Substitutions in a nanobody designed against a Nitrosococcus XRE family regulator

The target is an XRE family transcriptional regulator from Nitrosococcus.

Target sequence: MSVGKNIKGLRIAAGLTQTQLAKEARINQSGLSKIEREENESITLPTLRKIAKALDCSVVALLEDKDKGKKLRELT

Starting nanobody, numbered sequentially and not by an antibody scheme: QLQLVESGGGLVQAGGSMRLSCAASGTIDIFWMGWHRQAPGKQRELVAKIVARRTDYDDSVKGRFTISRDNTKNTVYLQMNSLKVEDTAVYYCAAQGLHDPDTGYWGQGTQVTVSS

The predicted pose of the binder on its target:
Amino acid sequence: MSVGKNIKGLRIAAGLTQTQLAKEARINQSGLSKIEREENESITLPTLRKIAKALDCSVVALLEDKDKGKKLRELT
Amino acid sequence: QLQLVESGGGLVQAGGSMRLSCAASGTIDIFWMGWHRQAPGKQRELVAKIVARRTDYDDSVKGRFTISRDNTKNTVYLQMNSLKVEDTAVYYCAAQGLHDPDTGYWGQGTQVTVSS
Repeated sequence: MSVGKNIKGLRIAAGLTQTQLAKEARINQSGLSKIEREENESITLPTLRKIAKALDCSVVALLEDKDKGKKLRELT
Repeated sequence: QLQLVESGGGLVQAGGSMRLSCAASGTIDIFWMGWHRQAPGKQRELVAKIVARRTDYDDSVKGRFTISRDNTKNTVYLQMNSLKVEDTAVYYCAAQGLHDPDTGYWGQGTQVTVSS
């Protein structure tokens, strides 16, 4: 998983607080916090677009399960 | 697994310019992307890195080198201007995962040689 973890990881790597990212993305901070904790299972596409733009990232890249860990079947 | 292939290296006169490219086999948007270099007999050192809209540079290259990326092409660039003989090194592209700081990928390197 997933979009919330990717958002948090990229935000921290970029040196942004939740308040700073929420401000840049023009969303409220409490909503961003829920998204990052994966407590918002119905995140809208417009909200994802705002966050992605603020992070200089595509929506598709935020949705990808990159380097979650190699699945055992993919190691053979 | 992300594979990285550097290109653009070669021989250039001091004061000249060169652009390195690093083509990735997949999406780079959520990685720390960076360029490192290793001169003969020296340790590999970070030159520049980029994540989201943030860039950082080693002091020795500030104002001369620019890191950039094109997420639609999965490519990272290093524009090197005002090159000096001391910039001579093998330049490596690197990607570091956001969720596991011990996970990293390296290219095989491209030689940059600056002649006076």

All structures and outcomes described here are computed predictions, not measurements.

Round 1 puts leucine in place of Ala52 and serine in place of Arg53 in the binder's CDR2, and the variant is predicted to lose affinity. Ala52 originally rests against target Leu10 and Leu55, while Arg53 forms a salt bridge with target Glu24 and a hydrogen bond to the backbone of target Ala54. The variant cannot be placed reliably, and the effects of the two substitutions cannot be separated.

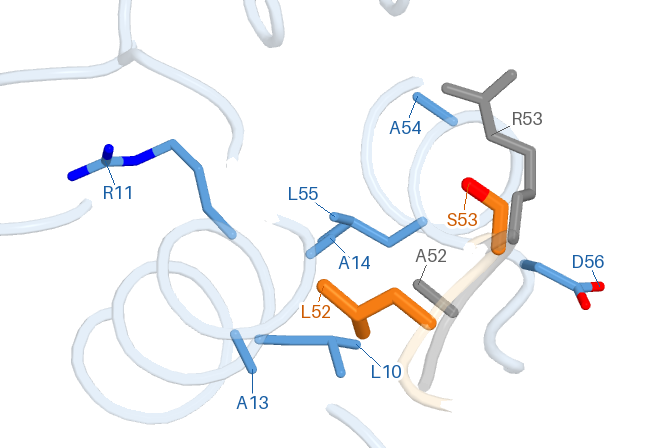
Leucine in place of Ala52 and serine in place of Arg53, overlaid on the earlier pose near target Leu10, Leu55 and Asp56, with old side chains gray, new ones orange and target residues blue. These views use one predicted model apiece and draw its polar contacts as dashes; only those that persist from model to model count as bonds in the text.

In round 2, should histidine alone stand in place of Ala52, recognition of the target is expected to deteriorate. No dependable binding geometry emerges. A polar ring may fit poorly where a methyl group meets the two target leucines.

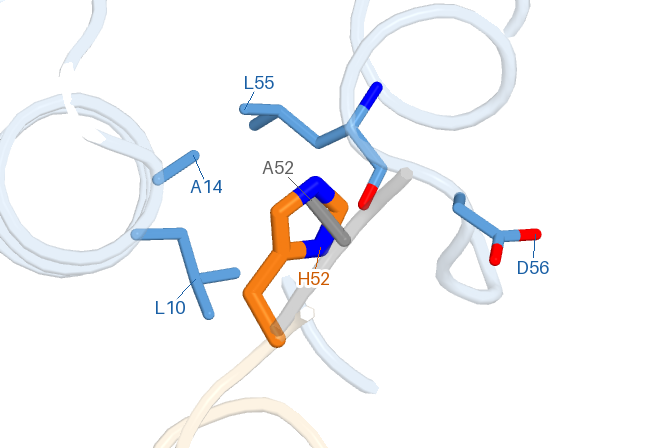
Histidine in place of Ala52, beside target Leu10, Ala14 and Leu55.

Round 3 sets proline in place of Gly26 and phenylalanine in place of Ile30 in CDR1, and the predicted consequence is weakened binding. Beforehand, Ile30 lies against target Lys66, which Gly26 only grazes. The variant's position is uncertain, and either a stiffened loop or the bulky ring could be responsible.

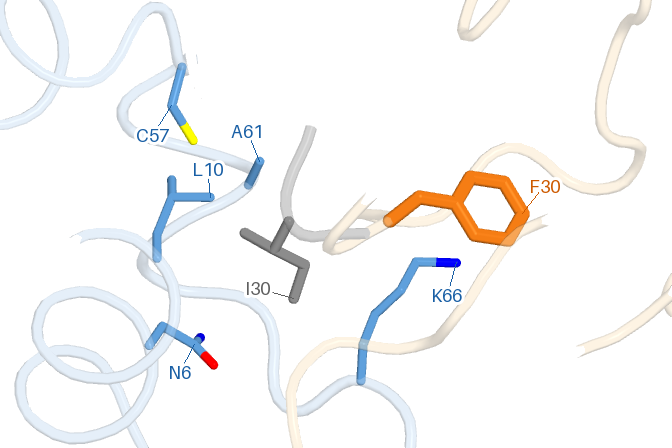
Phenylalanine in place of Ile30, overlaid on the earlier pose near target Asn6, Ala61 and Lys66.

The round 4 variant, with leucine in place of Ile30, gains greatly in predicted affinity and becomes the best design so far. Leu30 meets target Asn6 instead of Lys66. Binder Phe31 also leaves Lys66, and binder Arg53 gains a hydrogen bond to the backbone of target Lys53. Moving the side chain's branch one carbon outward plausibly gives a better fit against the target helix.

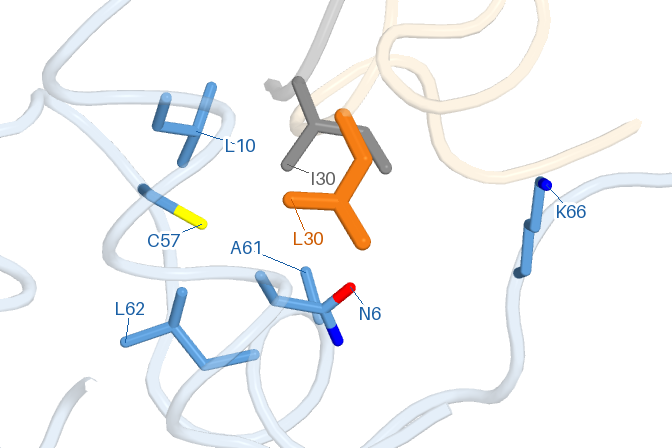
Leucine in place of Ile30, among target Asn6, Leu10, Ala61 and Lys66.

In round 5, should tryptophan stand in place of both Asp102 and Tyr105 in CDR3, recognition is predicted to worsen. Asp102 shares a backbone hydrogen bond with target Lys71, and Tyr105 bonds to the backbone of target Lys68 and Gly69. The tryptophans merely skim the target, so their added surface apparently fails to repay the lost bonds.

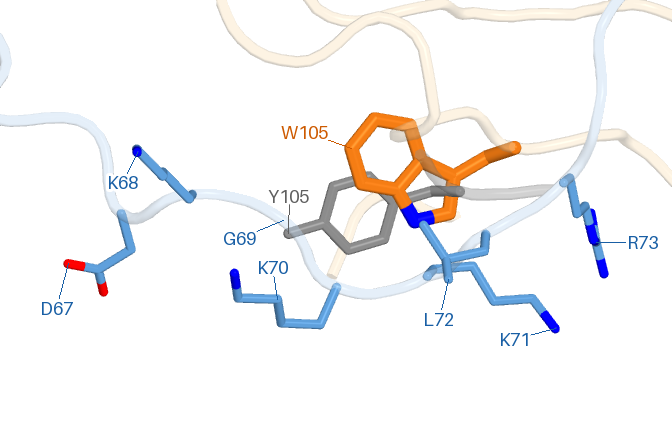
Tryptophan in place of Tyr105, alongside target Asp67 through Arg73.

The modelled consequence of glycine in place of Arg53, in round 6, is weaker binding. Arginine leans on target Asp56 and bonds to the backbone of target Lys53, whereas glycine hardly reaches the surface. The binder shifts, and its Arg54 trades a bond to the backbone of target Ala13 for one to Ala54 and a salt bridge with Glu24, seemingly without making up the loss.

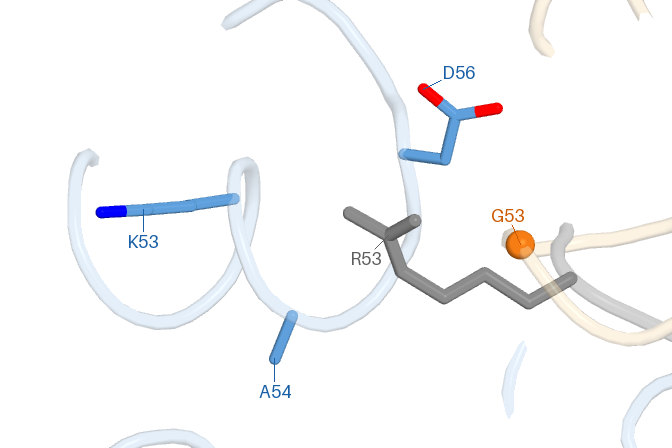
Glycine in place of Arg53, near target Lys53, Ala54 and Asp56.

The round 7 variant, with asparagine in place of Phe31 in CDR1, suffers a large loss of predicted affinity. The ring lies against target Asp67, and without it no trustworthy complex is obtained. It may supply packing or support the loop in a way that a small amide cannot.

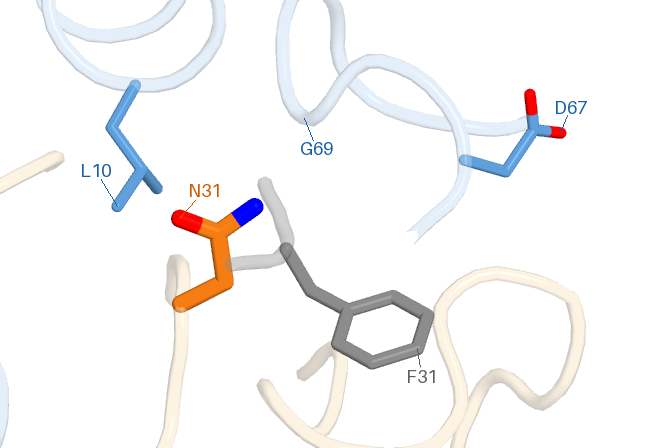
Asparagine in place of Phe31, near target Leu10, Asp67 and Gly69.

In round 8, should glycine stand in place of Ala52, recognition is expected to deteriorate sharply. The alanine methyl touches target Leu55, and the glycine variant has no well-defined placement. Together with the histidine result, this suggests a site that needs a small nonpolar group, although added loop flexibility may also matter.

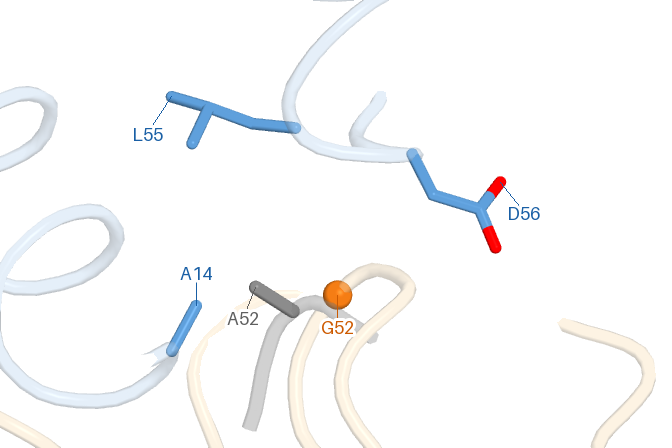
Glycine in place of Ala52, beside target Ala14, Leu55 and Asp56.

Round 9 puts arginine in place of Tyr105, and the predicted consequence is roughly preserved binding. Tyrosine's bonds to the backbone of target Lys68 and Gly69 disappear, and arginine makes no lasting contact, so those bonds appear dispensable. The substitution is not carried forward.

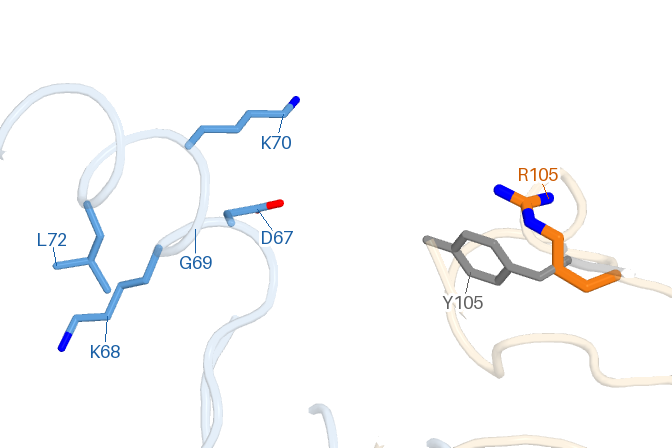
Arginine in place of Tyr105, near target Asp67, Lys68 and Gly69.

The round 10 variant, with alanine in place of Leu30, is computed to lose much of its affinity. Its position on the target is unresolved. A methyl group is probably too short to reproduce leucine's contact with target Asn6.

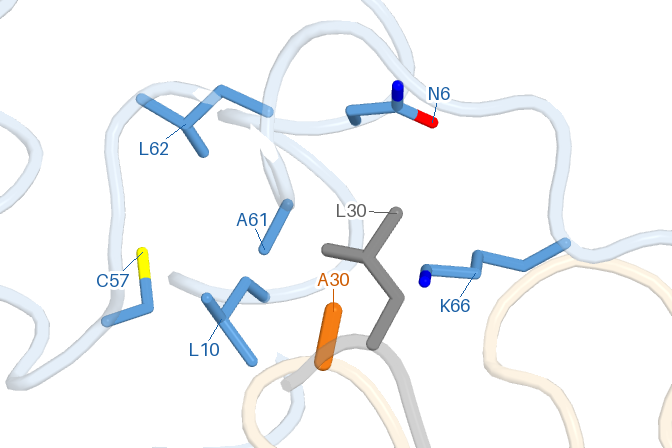
Alanine in place of Leu30, among target Asn6, Leu10 and Ala61.

In round 11, should threonine stand in place of Trp32 in CDR1, recognition is predicted to improve, and this variant becomes the best design so far. Tryptophan presses on target Ala13, which threonine only brushes. Binder Val51 now reaches target Ala14, and binder Arg54 reaches target Leu16 while losing its bond to the Ala13 backbone. Removing the large ring may let CDR2 settle more closely on this patch.

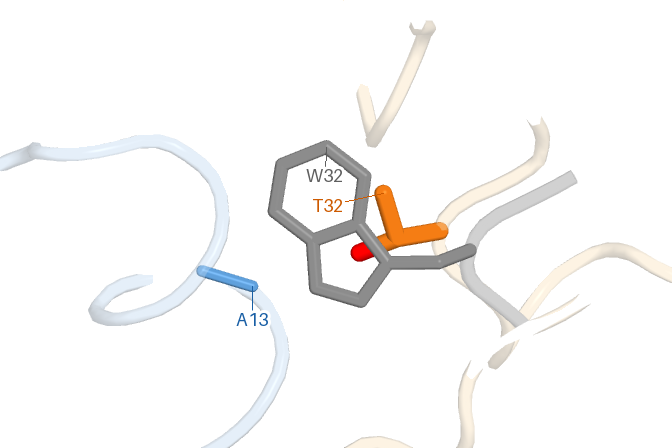
Threonine in place of Trp32, beside target Ala13.

The expected consequence of phenylalanine in place of His99 in CDR3, in round 12, is greatly weakened binding. Histidine rests on target Lys5 and hydrogen bonds to target Asn6. Phenylalanine touches both, plus target Gly9 and Lys66, but cannot form the bond, and binder Arg54 loses contact with target Leu16. The polar interaction seems to be worth more than broader packing.

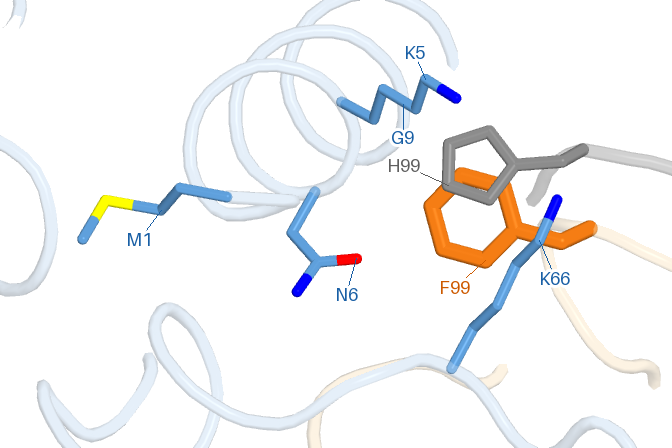
Phenylalanine in place of His99, near target Lys5, Asn6, Gly9 and Lys66.

The round 13 variant, with asparagine in place of Leu30, drops steeply in predicted affinity. In the best design so far, leucine nestles among target Asn6, Leu10 and Ala61. Asparagine leaves the first two, bonds to the Ala61 backbone and touches target Lys66. Binder Thr27 and Asp29 also gain hydrogen bonds, yet these apparently cannot replace leucine's nonpolar packing.

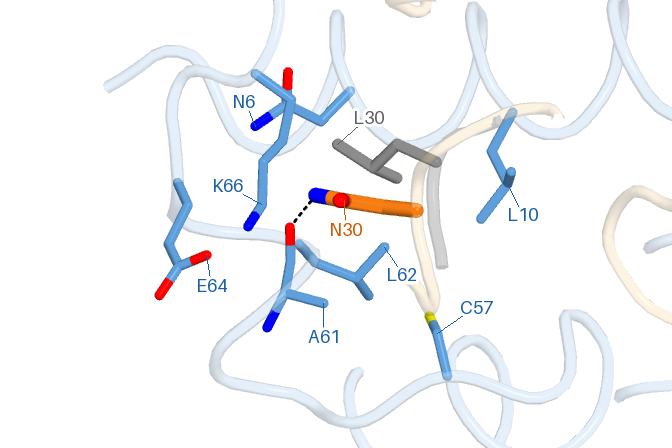
Asparagine in place of Leu30, among target Asn6, Leu10, Ala61 and Lys66.

In round 14, should phenylalanine stand in place of Arg54 in CDR2, recognition is predicted to deteriorate severely. Both side chains lie against target Ala14 and Leu16, so the contacts do not explain the result. Arginine's charge or flexibility may contribute.

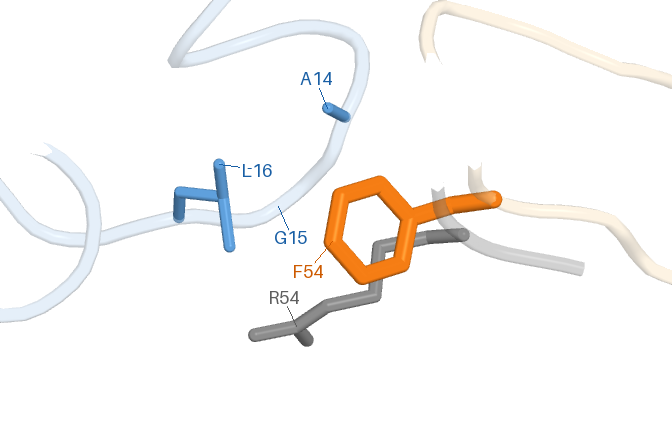
Phenylalanine in place of Arg54, beside target Ala14, Gly15 and Leu16.

Round 15 sets tyrosine in place of Val51 in CDR2, and the computed consequence is much weaker binding. Valine sits against target Ala13 and Ala14, whereas the tyrosine variant finds no convincing orientation. Such short target side chains require a close approach, which a large ring probably obstructs.

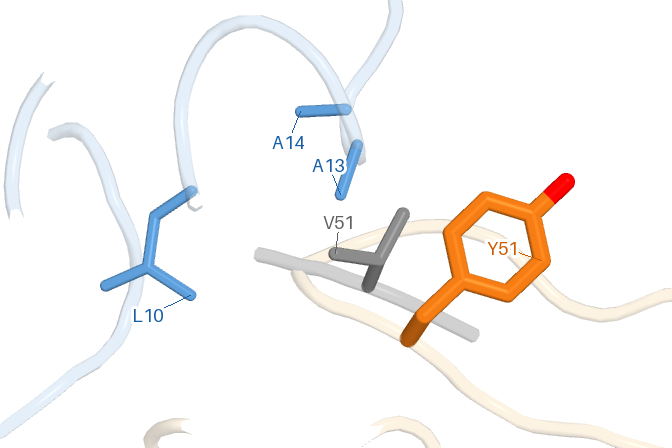
Tyrosine in place of Val51, near target Leu10, Ala13 and Ala14.

The round 16 variant, with glycine in place of Arg53 and valine in place of Leu98 in CDR3, gains predicted affinity, and both substitutions are kept. Valine retains leucine's contacts with target Gly9 and Leu10 and adds Ala13, while glycine gives up arginine's hold on target Lys53 and Asp56. As the binder shifts, its Asp29 gains a hydrogen bond to target Ser58, and its framework Arg69 loses a salt bridge and a hydrogen bond with target Asp56. Glycine alone is unfavorable in round 6, but Trp32 is still present there and valine is never tested alone, so neither substitution can take sole credit.

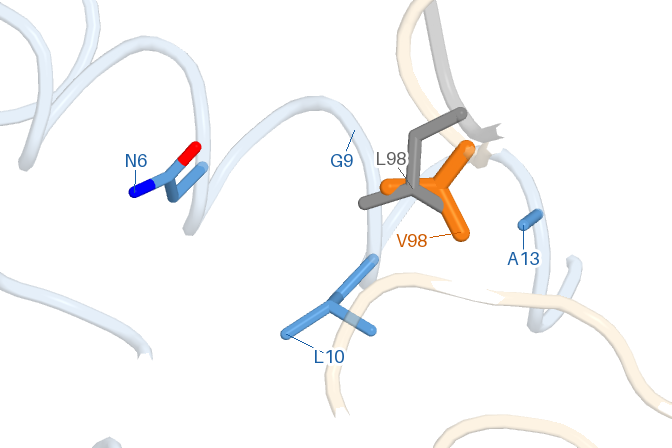
Valine in place of Leu98, near target Gly9, Leu10 and Ala13.

The round 16 variant is the best design overall, differing from the start by Leu30, Thr32, Gly53 and Val98. It is predicted to bind far better than the starting nanobody, with moderate confidence in the modelled interface.

Final sequence: QLQLVESGGGLVQAGGSMRLSCAASGTIDLFTMGWHRQAPGKQRELVAKIVAGRTDYDDSVKGRFTISRDNTKNTVYLQMNSLKVEDTAVYYCAAQGVHDPDTGYWGQGTQVTVSS

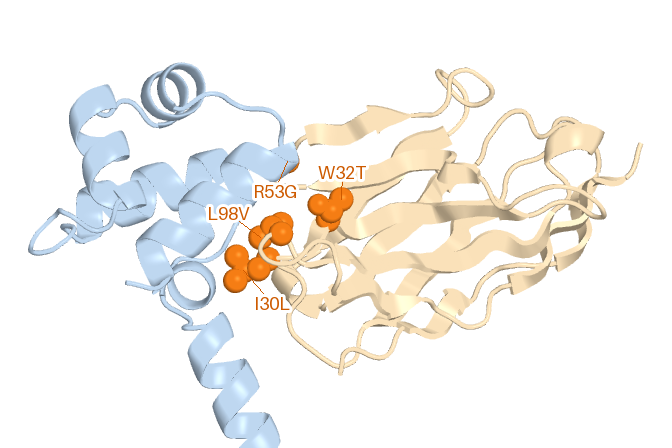
The whole final complex, with the target pale blue, the binder pale orange and the side chains that differ from the start as orange spheres.

The predictions favor a binder that meets this target's helices with closely fitted aliphatic side chains. These are Leu30 against target Asn6, Leu10 and Lys66, Val51 against target Ala13 and Ala14, Ala52 against target Leu55, and Val98, introduced together with Gly53, against target Gly9, Leu10 and Ala13. Around them, the predictions favor polar partners: binder His99 bonded to target Asn6, Asp29 to target Ser58, framework Asn71 to the backbone of target Asp56, and Arg54 paired with target Glu24. They also favor keeping the binder's Phe31 and using threonine rather than tryptophan at position 32. They disfavor rings at binder positions 51 and 52, glycine at 52, a short or polar side chain at 30, phenylalanine at 54 or 99, and paired tryptophans at 102 and 105.